Interviewer: Our starting design is an 81-residue minibinder against ClpS, the Clp protease adaptor, from an unclassified Flavobacteriaceae bacterium.

The target sequence is: MVIRSLYKKIDFSTNPKVNPEDERQPIVKTERKHELILFNDEVNTFDYVTKTLMAVCDHTFIQAQQCTYIVHFSGKCVVKTGSISDLESRCIRLLDAGLTAEIV

The binder starts as: FKASLKLLIKLFYIFLLNGLLPSYVFEDEEFREKAKKFIEKYKEIFPDGEPTDEGVGDPELLKAFNEVKDRRVELIKKHNQ

A model of the two together, with the target as the first chain:
């Protein structure tokens, strides 16, 4: 008698009836990846924005410098992606720091 | 953002030296020639790597900076179409 478990993949058939484990549907991937966008302003200094991105978005120094540079010359940059709940807290912190940000 | 020309030129130099640009930018022959020219001029004027307000006024450095900066913008724009 051969005992099958979810742990072992010895399968002599394609018959799914012998797998009592609840077969999860392939989860339709929720495309709820949101973007936190930082916008340029003429009030805050480059250095302040760079340090704020490190603190709020968990950027490395180099990553924060690159994002700050892009915002400065191109007007906006995505600074973080993720779930709406995660980005909401980060967005509030950017706004509280005096920066202009939104989630899309 | 409030930023000095000195800071912007220094940061671009650092990005070039550390390869902090997309591969399709570095693969462009025109970009590489302009970047080489900018890096060489930067090192000539600032041998310790630290820029000065007087030095960033050099017209050849500014021309080289603007040429490589503008080519980067052009390449990113084309890629995102």
């Amino acid at each position: 008698m051969v005992i099958r478990s979810l742990y072992k993949k010895i399968d002599f058939s394609t018959n799914p009836k012998v797998n009592p484990e609840d077969e999860r549907q392939p989860i339709v991937k929720t495309e709820r990846k949101h973007e936190l966008i930082l916008f340029n302003d003429e009030v805050n200094t480059f250095d302040y924005v760079t340090k704020t991105l490190m603190a709020v978005c968990d950027h490395t120094f180099i990553q924060a410098q690159q994002c700050t540079y892009i915002v400065h010359f191109s007007g906006k940059c995505v600074v973080k992606t993720g779930s709406i709940s995660d980005l909401e807290s980060r967005c509030i912190r950017l706004l509280d720091a005096g920066l202009t940000a939104e989630i899309v | 953002f409030k930023a000095s020309l000195k800071l912007l030129i220094k940061l671009f130099y650092i990005f070039l030296l550390n390869g902090l640009l997309p591969s399709y930018v570095f693969e462009d022959e025109e970009f590489r020639e302009k970047a080489k020219k900018f890096i060489e001029k930067y090192k000539e004027i600032f041998p310790d790597g630290e820029p000065t307000d007087e030095g960033v006024g050099d017209p050849e450095l500014l021309k080289a900076f603007n040429e490589v900066k503008d080519r980067r913008v052009e390449l990113i724009k084309k890629h995102n179409q």

How does it sit?

Designer: The binder's Phe1 nestles among target residues including Val49, Thr68, Val71 and His72, while the backbone of Phe1 and Lys2 hydrogen-bonds to the target's Asn40, Asp41, Asn44, Phe46 and His72. The binder's first helix covers the target's Phe46 and Tyr69, and its Leu20 and Lys69 reach the target's Ile62 and Phe73, respectively. All structures and outcomes here are computed, not measured, and real binding may differ.

Interviewer: What does F15Y do?

Designer: It comes out behind in the prediction. Phe15, in the first helix, rests against the target's Gln65, Gln66 and Tyr69. With tyrosine, the model cannot place the binder reliably. The added hydroxyl may be hard to accommodate, and we keep the starting design as the template for further mutations.

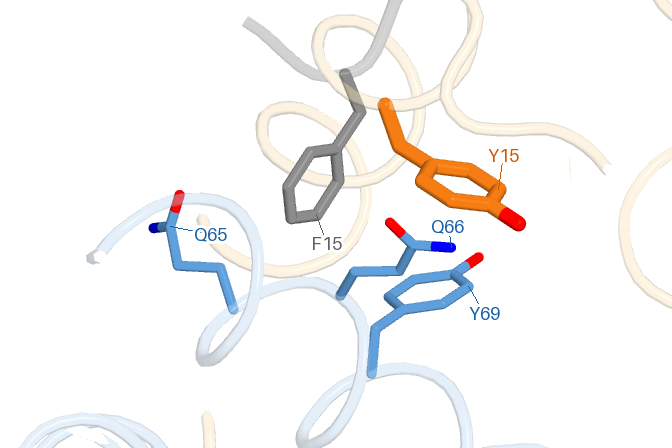
F15Y beside the target's Gln65, Gln66 and Tyr69, with the old side chain gray, the new one orange and target residues blue. The close-ups each come from a single predicted structure, whose polar contacts are dashed; the text counts only contacts that most of the models share.

Interviewer: And F12M, in the same helix?

Designer: Computed binding goes up sharply. Both side chains touch the target's Tyr69, but flexible methionine may fit against the ring more comfortably. Elsewhere, the binder's Arg72 gains a hydrogen bond to the target's Gln66. This mutant becomes the template.

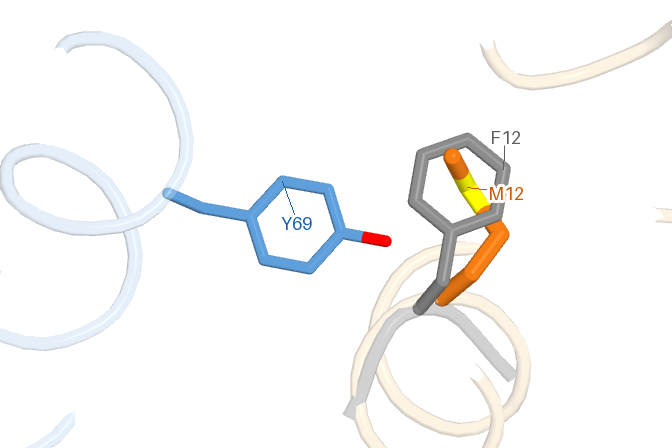
F12M next to the target's Tyr69, with the old binder overlaid on the new pose.

Interviewer: How does F15A fare?

Designer: It is predicted to be severely damaging. Alanine removes the ring that lies against the target's Gln65, Gln66 and Tyr69, and no dependable pose emerges. Taken with tyrosine, this suggests the spot needs bulk without a polar tip.

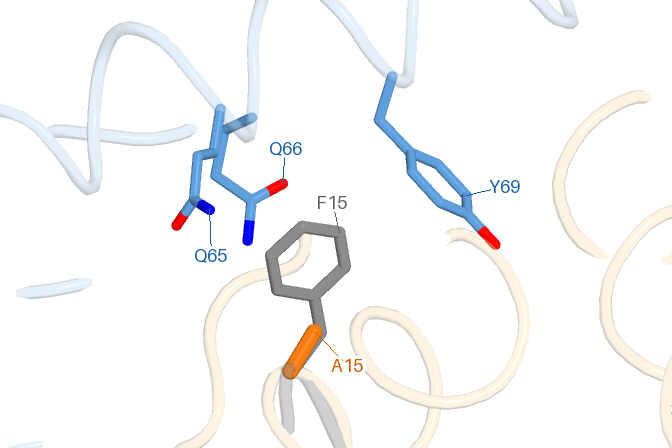
F15A overlaid on the earlier pose, with the target's Gln65, Gln66 and Tyr69.

Interviewer: What about R72Y, in the fourth helix?

Designer: It comes out level in the prediction. Arg72 hydrogen-bonds to the target's Gln66 and leans on Tyr69. Tyrosine gives up that bond, keeps Tyr69 and adds Ile70. The binder also shifts, and its Lys77 meets the target's Ser74. Gains and losses seem to cancel, so the template keeps arginine.

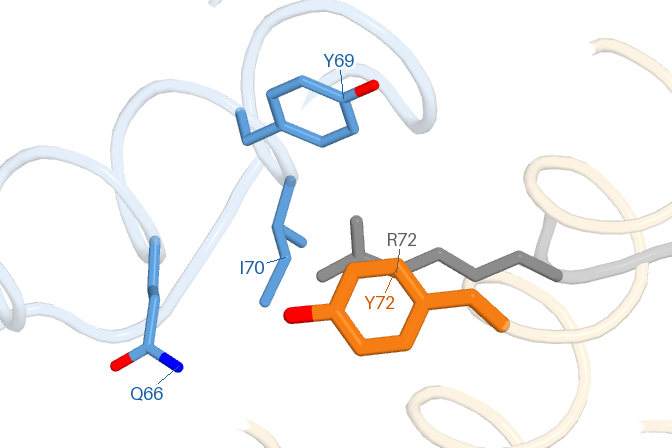
R72Y with the target's Gln66, Tyr69 and Ile70.

Interviewer: And R72M?

Designer: That is predicted to be advantageous. Methionine also forgoes the bond to Gln66, but lies against the target's Tyr69 and Phe73. The binder's Leu20 gains side-chain contact with the target's Gln66, and its Lys77 with Ser74. A pliable nonpolar chain probably suits these rings better than charged arginine or rigid tyrosine. The template now carries F12M/R72M.

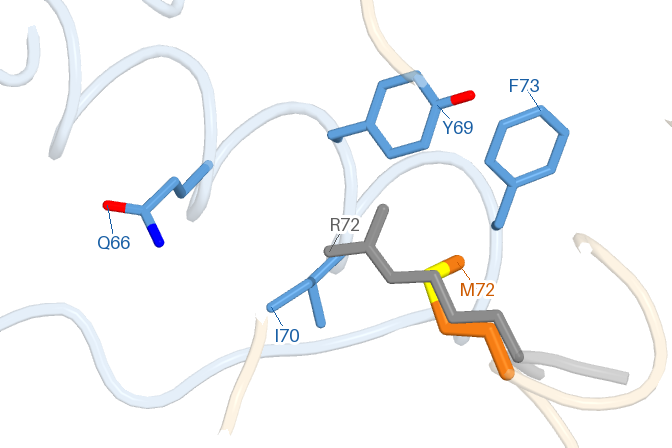
R72M among the target's Gln66, Tyr69, Ile70 and Phe73.

Interviewer: What happens at the N-terminus with F1L?

Designer: Computed binding holds steady. Leucine preserves the backbone hydrogen bonds to the target's Asn40, Asp41 and His72. It loses touch with Leu38, Thr68 and Val71, but stays against Val49 and His72 and picks up Asn44. A smaller hydrophobic group apparently suffices, though the template retains Phe1.

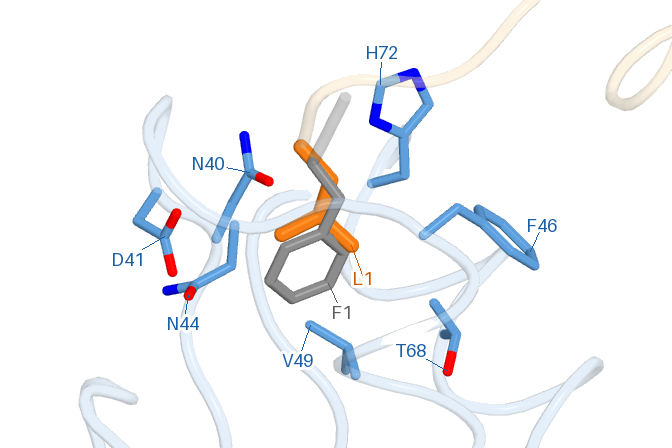
F1L near the target's Asn40, Asp41, Val49 and His72, with the old binder superimposed on the new pose.

Interviewer: How about L21A?

Designer: This mutant comes out behind in the prediction. Position 21, in a binder loop, only grazes the target's Gln66 with either side chain. However, the binder's Met72 loses contact with the target's Phe73, so leucine may help indirectly by supporting the binder's shape.

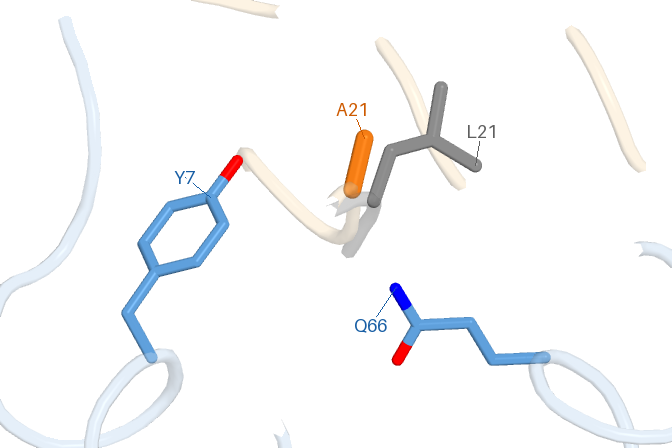
L21A with the target's Tyr7 and Gln66, the old binder overlaid on the new pose.

Interviewer: What does K77N change?

Designer: It is predicted to be tolerated. Lys77, in the fourth helix, rests against the target's Ser74, which the shorter asparagine merely brushes. That contact seems to contribute little, and the template is unchanged.

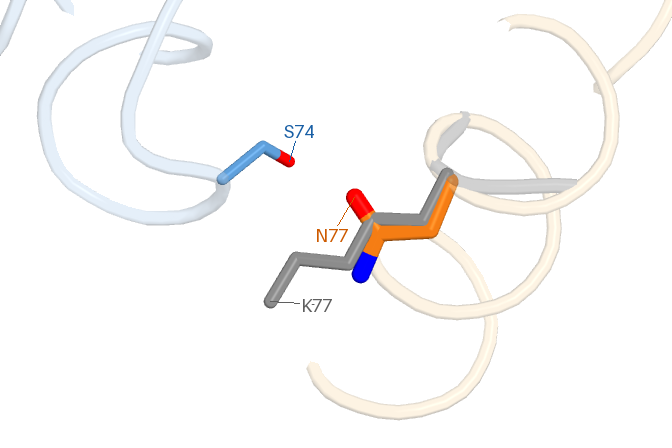
K77N beside the target's Ser74, with the old binder superimposed on the new pose.

Interviewer: What is the effect of F1E?

Designer: Computed binding goes down. Glutamate adds a hydrogen bond to the target's His72, but drops phenylalanine's contacts with Leu38, Thr68 and Val71 and the backbone bond to Asn40. It also brings negative charge close to the target's Asp41. Repulsion and poorer hydrophobic filling probably outweigh the new bond.

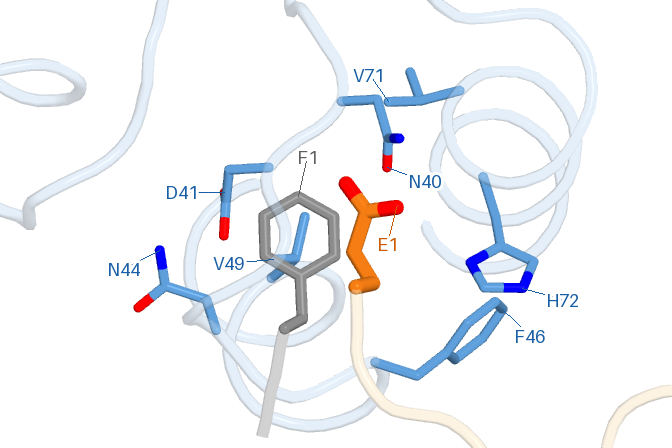
F1E among target residues including Asn40, Asp41, Val49 and His72.

Interviewer: And M12I?

Designer: It comes out behind in the prediction. Isoleucine touches the target's Tyr69 just as methionine does, so the contacts don't explain the difference. Its branch near the backbone may limit how well it fits.

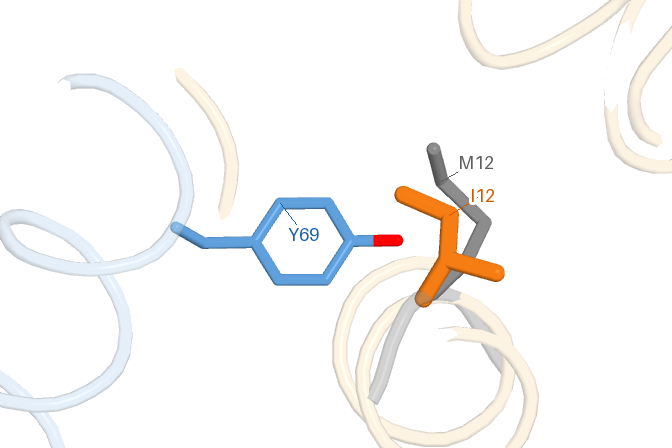
M12I next to the target's Tyr69.

Interviewer: What about F1K?

Designer: Computed binding goes down steeply. Lysine adds a hydrogen bond to the target's Asn40 and still reaches Val49, Thr68 and Val71, but loses His72, and the binder moves. Its Lys2 comes away from the target's Val43 and Thr45, and its Leu8 from Phe46. Together with glutamate, this suggests the pocket resists either charge.

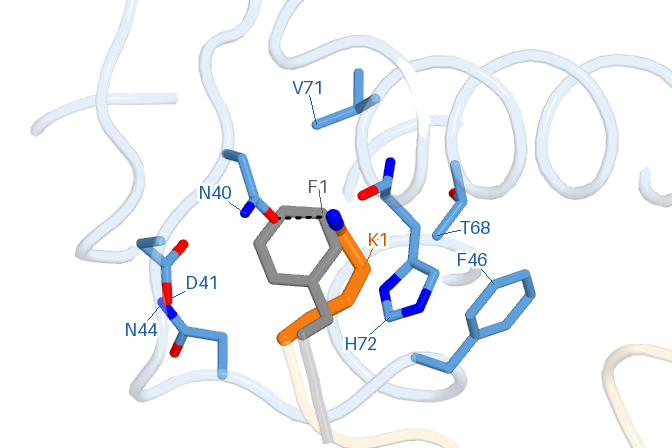
F1K near the target's Asn40, Asp41, Phe46 and His72, with the old binder overlaid on the new pose.

Interviewer: How does M12R compare with the template?

Designer: It comes out far behind in the prediction. Arginine keeps methionine's contact with the target's Tyr69 and even hydrogen-bonds to it, while the binder's Lys77 loses the target's Ser74. The likely cost is putting charge in a hydrophobic patch, so flexibility alone seems insufficient.

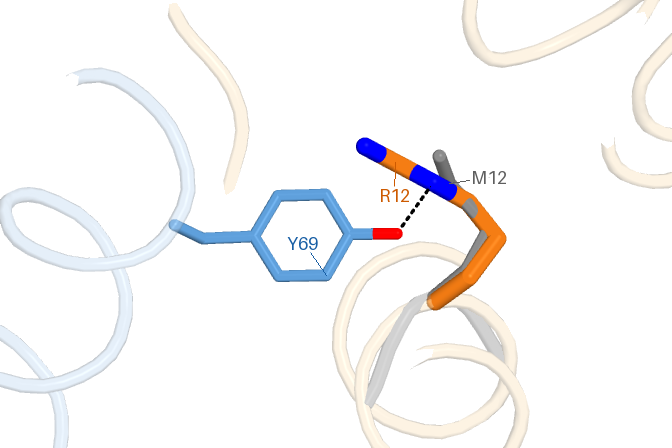
M12R beside the target's Tyr69, with the old binder superimposed on the new pose.

Interviewer: And its neighbour, with L11F?

Designer: That is predicted to be damaging. Leu11 touches the target's Phe46 and Tyr69. Phenylalanine keeps both and adds Gln65, while the binder's Phe1 gains contact with Phe46. These gains don't account for the outcome, though the larger ring might crowd the site.

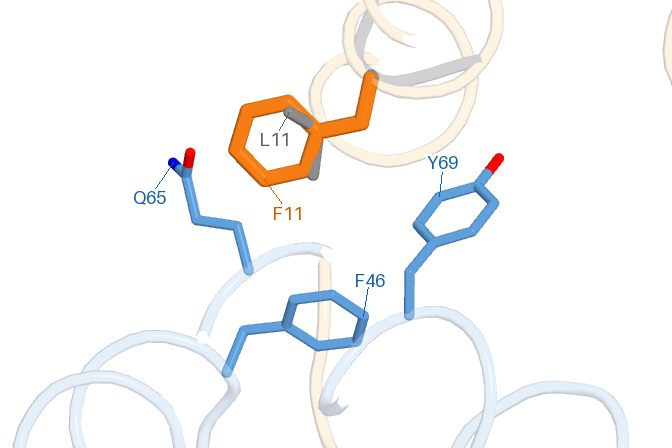
L11F with the target's Phe46, Gln65 and Tyr69, the old binder overlaid on the new pose.

Interviewer: What does K69R do?

Designer: Computed binding stays about the same. Both residues lie against the target's Phe73 from the fourth helix, and their long, positively charged chains appear interchangeable. We keep lysine.

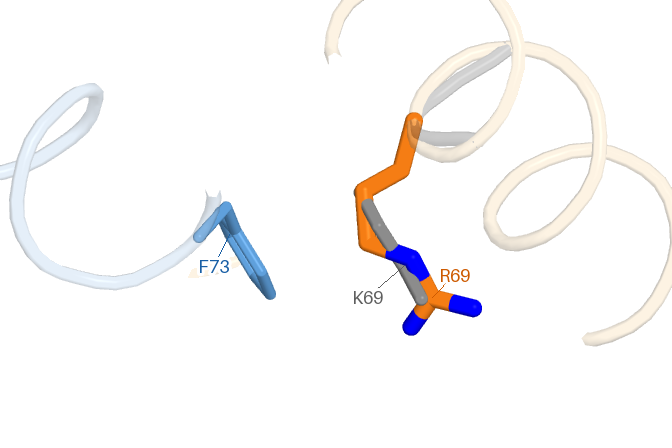
K69R beside the target's Phe73, with the old binder superimposed on the new pose.

Interviewer: How about V25L, in the second helix?

Designer: It comes out even in the prediction. Neither side chain makes lasting contact with the target. The binder's Val73 gains the target's Ser74 and its Leu20 loses side-chain contact with Gln66, with no apparent net effect. Valine stays.

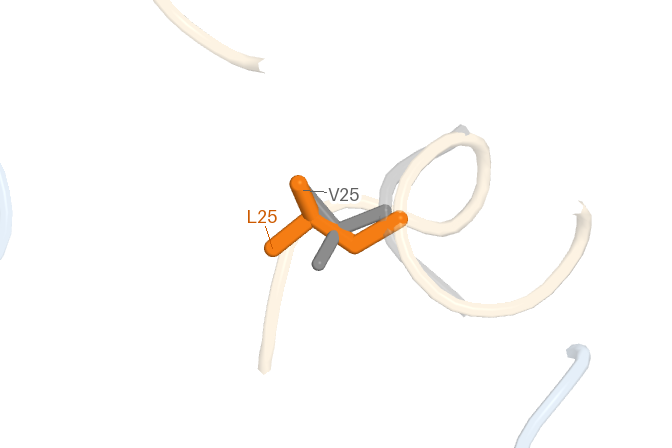
V25L with the old binder overlaid on the new pose and no target residue near enough to draw.

Interviewer: And F1Y?

Designer: It is predicted to be tolerated. Tyrosine keeps the backbone bonds and most ring contacts, trades the target's Leu38 for Asn44, and hydrogen-bonds to the backbone of Phe39. The binder's Val73 also meets the target's Ser74. Finding a partner may just repay the cost of burying the hydroxyl, and the template keeps Phe1.

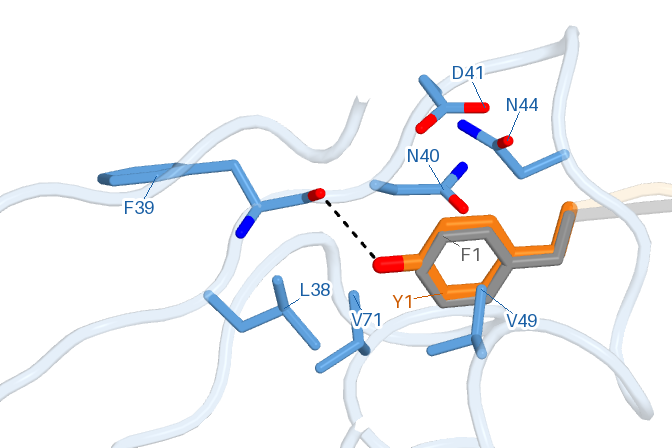
F1Y near the target's Leu38, Phe39, Asn40 and Val71, with the old binder superimposed on the new pose.

Interviewer: Which design is best overall?

Designer: F12M/R72M comes out far ahead of the start in the prediction, with a confidently modelled interface.

Its sequence is: FKASLKLLIKLMYIFLLNGLLPSYVFEDEEFREKAKKFIEKYKEIFPDGEPTDEGVGDPELLKAFNEVKDRMVELIKKHNQ

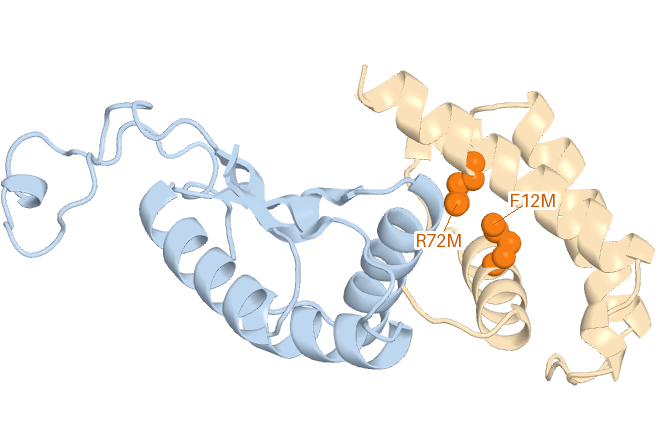
The final complex, with the target pale blue, the binder pale orange and the changed side chains, Met12 and Met72, as orange spheres.

Interviewer: So what does this target want from a binder?

Designer: The predictions favor an uncharged, largely hydrophobic side chain at binder position 1, whether phenylalanine, leucine or tyrosine, with the N-terminal backbone bonded to the target's loop around Asp41. Over the target's Phe46, Tyr69 and Phe73, they favor nonpolar groups of fitting shape: leucine at binder position 11, methionine at 12 and 72, and phenylalanine at 15. The binder's Leu21 is worth keeping despite its slight contact, while positions 25, 69 and 77 accept the substitutions tried.

They argue against charge at binder positions 1 and 12, isoleucine or phenylalanine at 12, phenylalanine at 11, and alanine or tyrosine at 15. An extra hydrogen bond or contact does not by itself raise predicted binding when the side chain suits its surroundings poorly.